# Mutating a minibinder against horseshoe crab LPS-binding protein

Our target is the LPS-binding protein of horseshoe crabs (Limulidae), or possibly one domain of it.

Target sequence: MGIFKVWFTIILVHLVHVTGEDNCTCVTDRSLEGKLMKHPSTPAVYQILDGCRRLVPNPPTYNNIYKNWECIQSNILEKLLCKCDSLSNGAELIKGSGDTVYLLSNGVKRPIADPETFNGFCFDWNKIKTYSDIVINSLSTGPIIIIK

Starting binder: GLSKKESKKLGRAVVKYMSGYAFVKRRKKGYDLDNDEQFEEFMDAFKFYNLKLFRLYLKENGKTFPANPTKKQAEKAADEFEKWMKENKPNLQ

All the structures and binding outcomes here come from computation, and none has been measured.

## Around the target's N-terminal helix

We begin with L2W and F81L together, and the predicted verdict on binding is that it gets much worse. In the starting design, our first parent, the binder's Leu2 rests against target Ile10, while Phe81, in helix 4, lies against target Phe4 and Phe8. The variant cannot be placed reliably on the target. One mutation adds bulk and the other removes an aromatic ring, and we cannot apportion the loss between them.

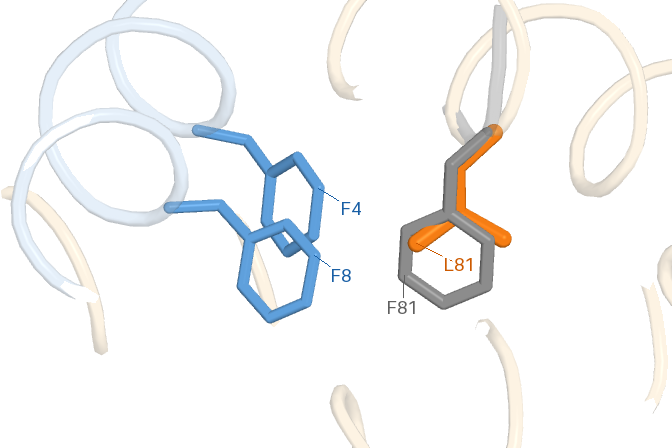
F81L near target Phe4 and Phe8, laid onto the parent's pose, with the old side chain gray, the new one orange and target residues blue. The close-ups each come from a single predicted structure, whose polar contacts are dashed; only those that persist from model to model count as bonds in the text.

Against the target, the R55K variant is predicted to perform worse than the parent. Arg55, in the binder's helix 3, only grazes target Cys24, yet with lysine the binding arrangement becomes uncertain. The positive charge is preserved, and so faint a contact does little to explain the loss.

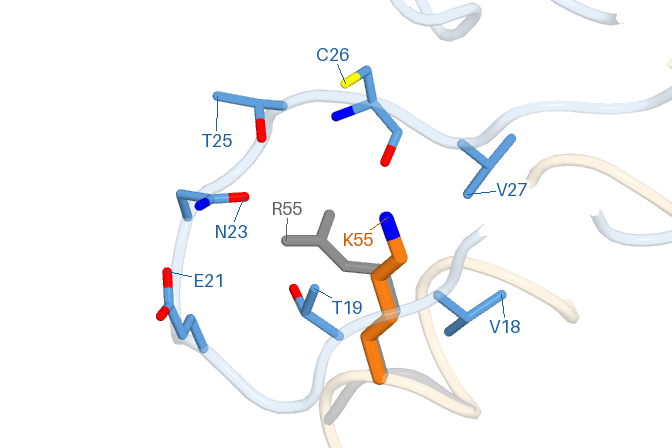
R55K laid onto the parent's pose, near target Val18, Glu21, Asn23 and Thr25.

Following A78P, modelled affinity falls sharply. The binder's Ala78 sits in helix 4, tucked against target Lys5 and Phe8, and with proline no dependable complex emerges. This looks like a snug site for a small side chain on a regular helix. Proline lacks the backbone NH for helical hydrogen bonding and may distort it.

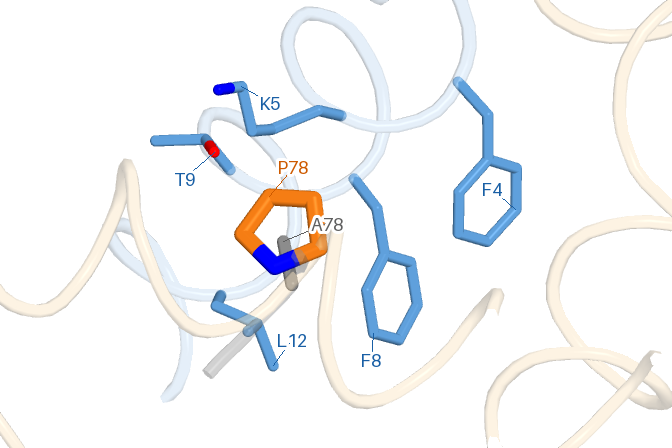
A78P laid onto the parent's pose, near target Phe4, Lys5, Phe8 and Thr9.

For F81A alone, the computed verdict is much weaker binding. The binder gives up the ring that meets target Phe4 and Phe8, and its placement becomes unreliable. A methyl group presumably cannot fill the space beside those aromatic side chains.

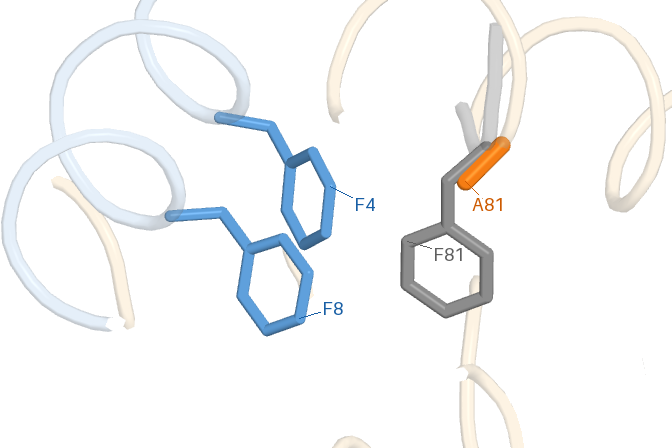
F81A laid onto the parent's pose, with target Phe4 and Phe8.

## The binder's ends and helix 3

The variant carrying K5E and P90A is predicted to outperform the parent. Binder position 5, in helix 1, has no lasting contact with the target as either lysine or glutamate. Pro90, in the C-terminal loop, has none either, and its replacement just brushes target Ser74.

The larger changes are elsewhere. The binder's Phe23 now meets target Leu77, Tyr49 meets Leu80, and Arg55 hydrogen-bonds to the backbone of Val18, while Asn50 loses touch with Phe4. Removing proline may let the tail settle differently, but we cannot credit either mutation alone. Both carry forward in the new parent.

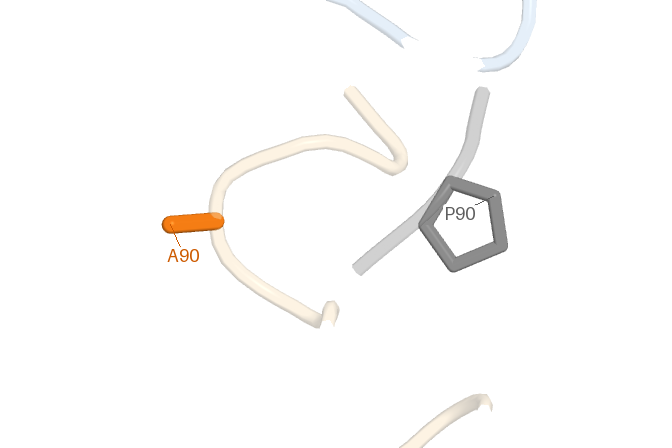
P90A with the old binder laid onto the new pose, where no target residue is close enough to draw.

With Y49H, expected affinity decreases relative to this parent. Tyr49, in the binder's helix 3, leans on target Leu80, whereas histidine finds no lasting partner. Binder Leu53 picks up target Leu77, but Phe23 lets go of it, and Arg26 no longer nestles against Ser31 and Leu32. The smaller, more polar ring is probably a poorer match for leucine.

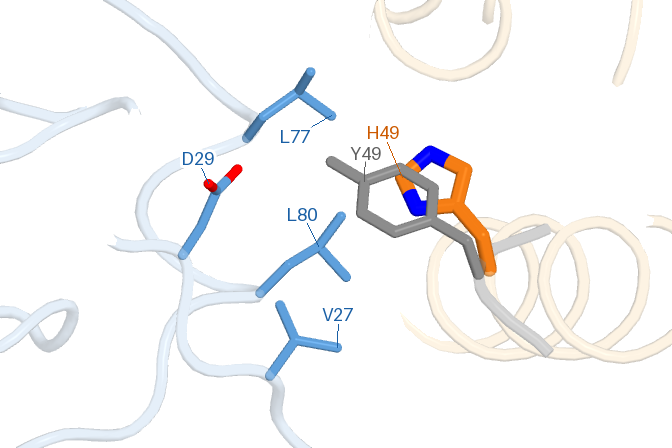
Y49H with target Val27, Asp29, Leu77 and Leu80.

## Facing target Lys5, Phe8 and Thr9

Our predicted verdict on E75Y is a large loss of binding. Glu75, in the binder's helix 4, lies against target Lys5 and Thr9, and the tyrosine variant has no well-defined binding mode. A flexible, acidic side chain plausibly suits this polar spot beside a lysine better than a bulky neutral ring.

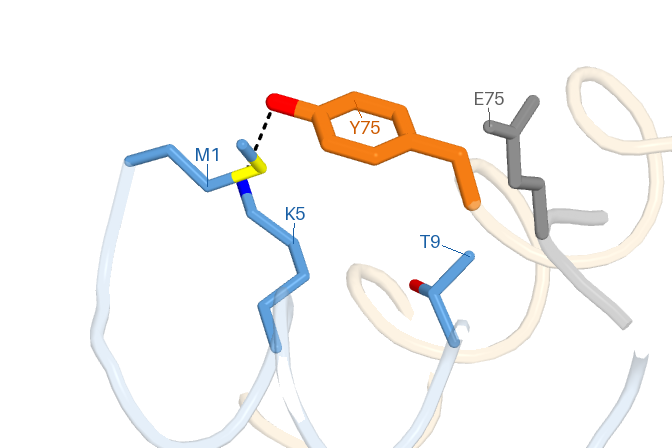
E75Y with target Met1, Lys5 and Thr9.

F81Y performs far worse than the parent in the prediction. It adds only a hydroxyl to the binder ring that contacts target Phe4 and Phe8, yet the complex can no longer be modelled with confidence. Since alanine also fares badly, the site seems to need both the size and the nonpolar character of phenylalanine.

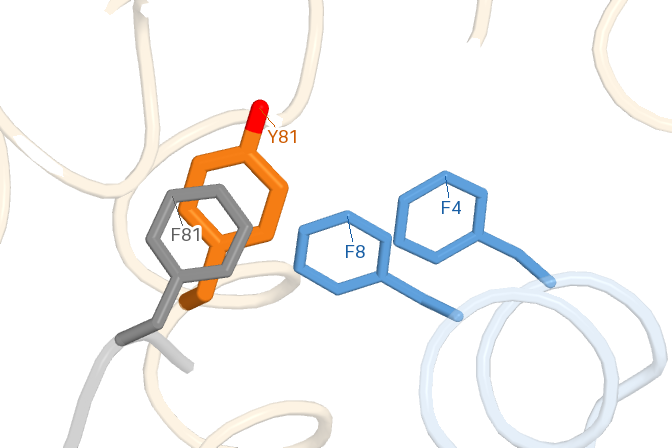
F81Y with target Phe4 and Phe8.

After F54M, computed affinity drops steeply. Phe54, in the binder's helix 3, spans target Phe8, Leu12 and Val18, and methionine leaves the docking uncertain. Methionine is hydrophobic too, so the likely lesson is about shape: a narrow, flexible chain cannot stand in for a broad, rigid ring.

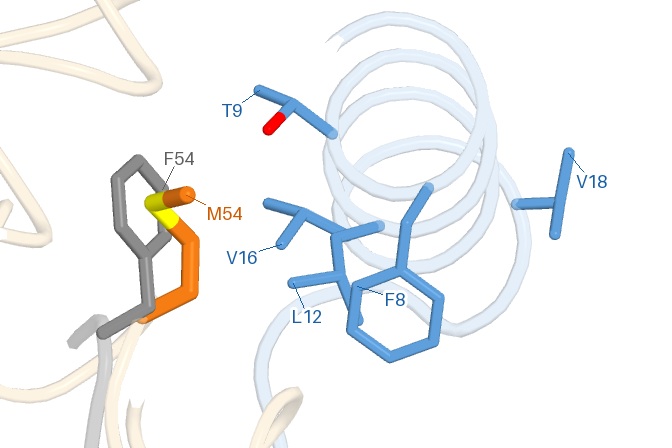
F54M with target Phe8, Leu12, Val16 and Val18.

## The binder's tail and Arg55

For N91F with Q93D, the predicted verdict is weaker binding. In the binder's tail, Asn91 touches target Pro40 and Ile76 and shares a backbone-to-backbone hydrogen bond with Ile76. Phenylalanine trades all this for contact with Leu77. Gln93 skims target Leu32, Asn75 and Leu77, while aspartate stays clear.

Elsewhere, binder Arg26 gains a hydrogen bond to the backbone of Ser31 but leaves Leu32, Phe23 leaves Leu77, and Asn88 leaves Ile76. The tail appears to lose its seating, though either mutation could be responsible.

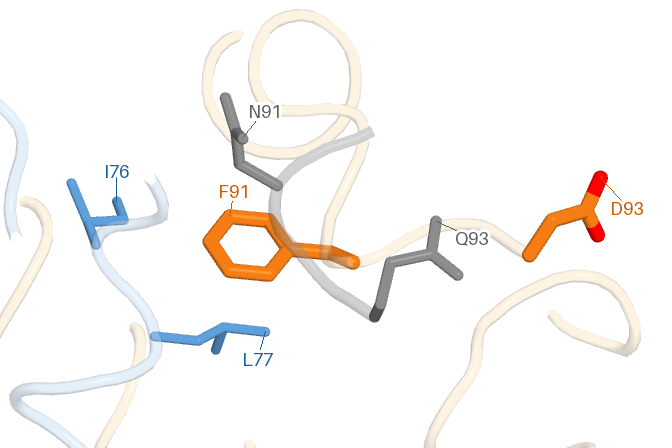
N91F and Q93D with target Ile76 and Leu77, the old binder laid onto the new pose.

The R55D variant is expected to perform on par with the parent, and we do not keep it. In this parent, binder Arg55 touches target Val18 and hydrogen-bonds to the backbones of His17 and Val18. Aspartate does neither. The binder's Phe54 and Phe65 also lose Val18, and Lys52 loses Thr25, while Asn91 gains a hydrogen bond to Ser74.

So reversing the charge is tolerated, although the conservative lysine did worse in the earlier parent. The contacts do not resolve that contrast, but Arg55's hydrogen bonds appear dispensable here.

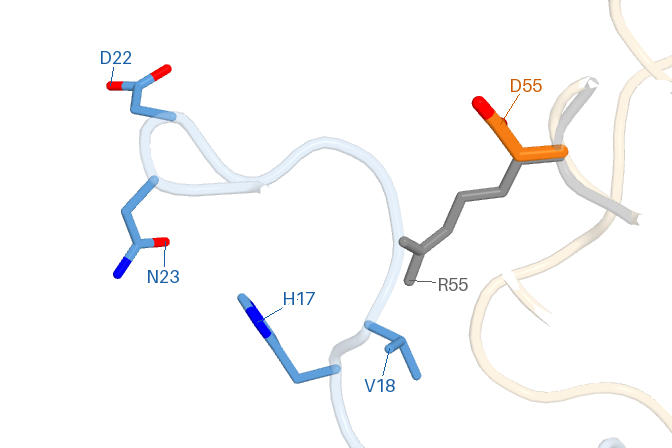
R55D with target His17, Val18, Asp22 and Asn23.

## Around target Asp29 and the flanking hydrophobic patches

Following R26L, predicted affinity decreases greatly. Arg26, in the binder's helix 2, forms a salt bridge with target Asp29, hydrogen-bonds to Ser31, and lies along Ser31 and Leu32. Leucine keeps none of this. The binder's Phe23 also loses Leu77, and Arg55 and Phe65 lose their respective hydrogen bond and contact with Val18. Arginine's reach and charged tip probably anchor this region in a way a short nonpolar chain cannot.

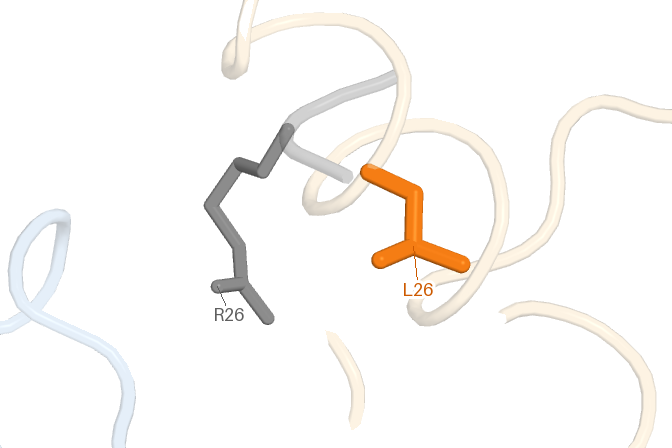
R26L with the old binder laid onto the new pose, where no target residue is near enough to draw.

Combining Y49H and F81Y gives a computed verdict of much poorer binding. The binder's His49 again misses target Leu80. Tyr81 does reach Phe4 and Phe8 this time, so retaining those contacts is not enough. Binder Asn50 gains Phe4 and Leu53 gains Leu77, but the Arg55 hydrogen bond to Val18 goes, as do the contacts of Glu60 with His39 and Ala74 with Thr9. Each mutation is unfavorable alone, and neither rescues the other.

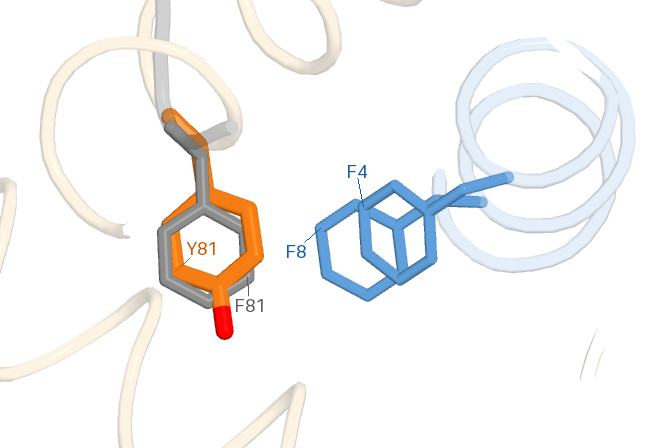
F81Y in the double variant, with target Phe4 and Phe8.

Against the target, R27L is predicted to do worse than the parent. Arg27, also in the binder's helix 2, makes its own salt bridge to target Asp29, and leucine makes no persistent contact. Binder Phe23 again loses Leu77, and Arg55 its hydrogen bond to Val18. The penalty is smaller than for R26L, perhaps because Arg26 also engages Ser31 and Leu32.

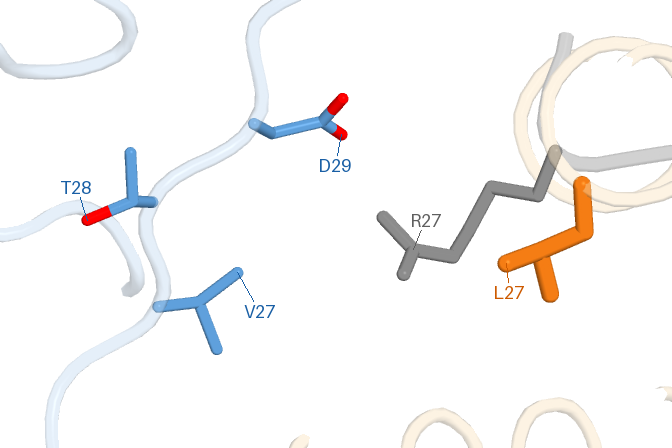
R27L with target Val27, Thr28 and Asp29.

With R27L and A78Y together, modelled affinity falls far below the parent's. The binder loses the arginine that pairs with target Asp29 and takes on a large ring where alanine fits against Lys5 and Phe8. No trustworthy arrangement results. R27L alone is less damaging, which suggests that tyrosine adds to the harm, probably through crowding.

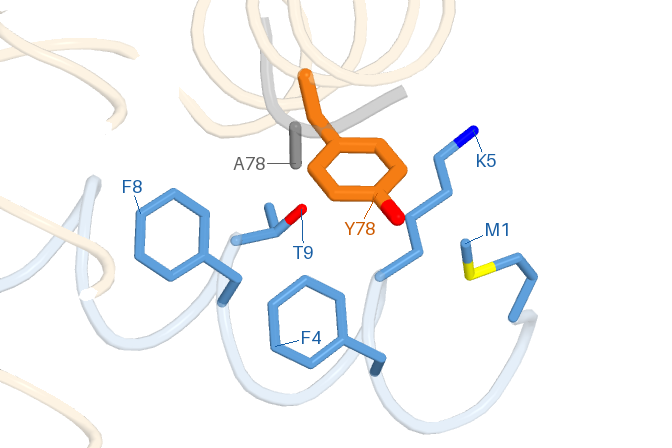
A78Y with target Phe4, Lys5, Phe8 and Thr9.

## Beside target Thr9 and Val13

For K71E, the predicted verdict is much stronger binding, and this variant becomes the parent. Position 71, in the binder's helix 4, only brushes target Thr9 and Val13, whether it is lysine or glutamate. Farther away, binder Leu53 gains Leu80, Leu92 gains Ile76, and Asn91 hydrogen-bonds to Ser74. Meanwhile Leu56 loses Ile76, Glu75 loses Thr9, and Glu60 loses its salt bridge with Lys79.

The local contacts do not explain so large a gain. The charge reversal may shift how the binder sits, but that is an inference.

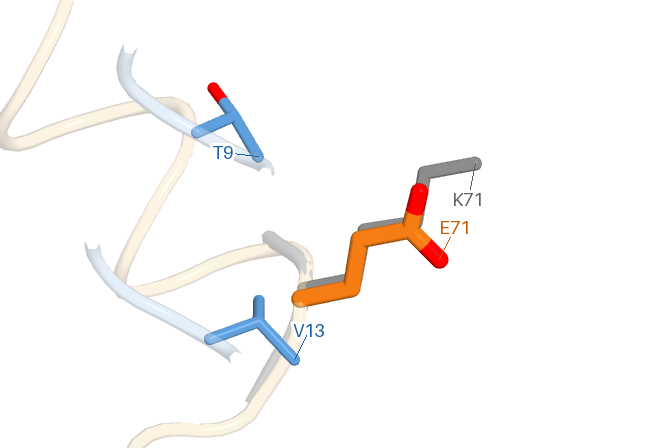
K71E with target Thr9 and Val13.

## What this target wants from a binder

The best design overall carries K5E, P90A and K71E. It has a confidently modelled interface and is predicted to bind far better than the starting design.

Final binder: GLSKEESKKLGRAVVKYMSGYAFVKRRKKGYDLDNDEQFEEFMDAFKFYNLKLFRLYLKENGKTFPANPTEKQAEKAADEFEKWMKENKANLQ

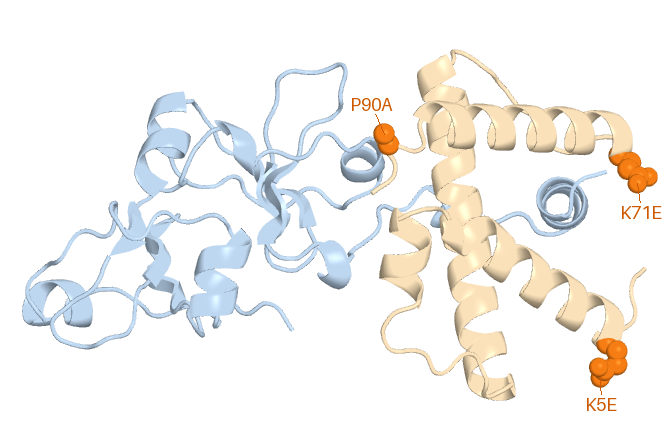
The final complex, with the target pale blue, the binder pale orange and side chains that differ from the start as orange spheres.

The predictions favor a close hydrophobic fit around the target's N-terminal helix. Keep phenylalanine at binder positions 54 and 81, against target Phe8 and Leu12 and against Phe4 and Phe8, respectively. Beside target Lys5, they favor small Ala78 and acidic Glu75.

Away from that helix, they favor the binder's Arg26 and Arg27 for target Asp29, Tyr49 for Leu80, and a tail that keeps Asn91 against Ile76. The gains come at the margins, from glutamate at binder position 71 and from Glu5 and Ala90 as a pair.

By these predictions, avoid shrinking binder Phe81 or making it polar, swapping Phe54 for a flexible chain, putting proline or bulk at 78, placing a ring at 75, or trading the Asp29 salt bridges for leucine.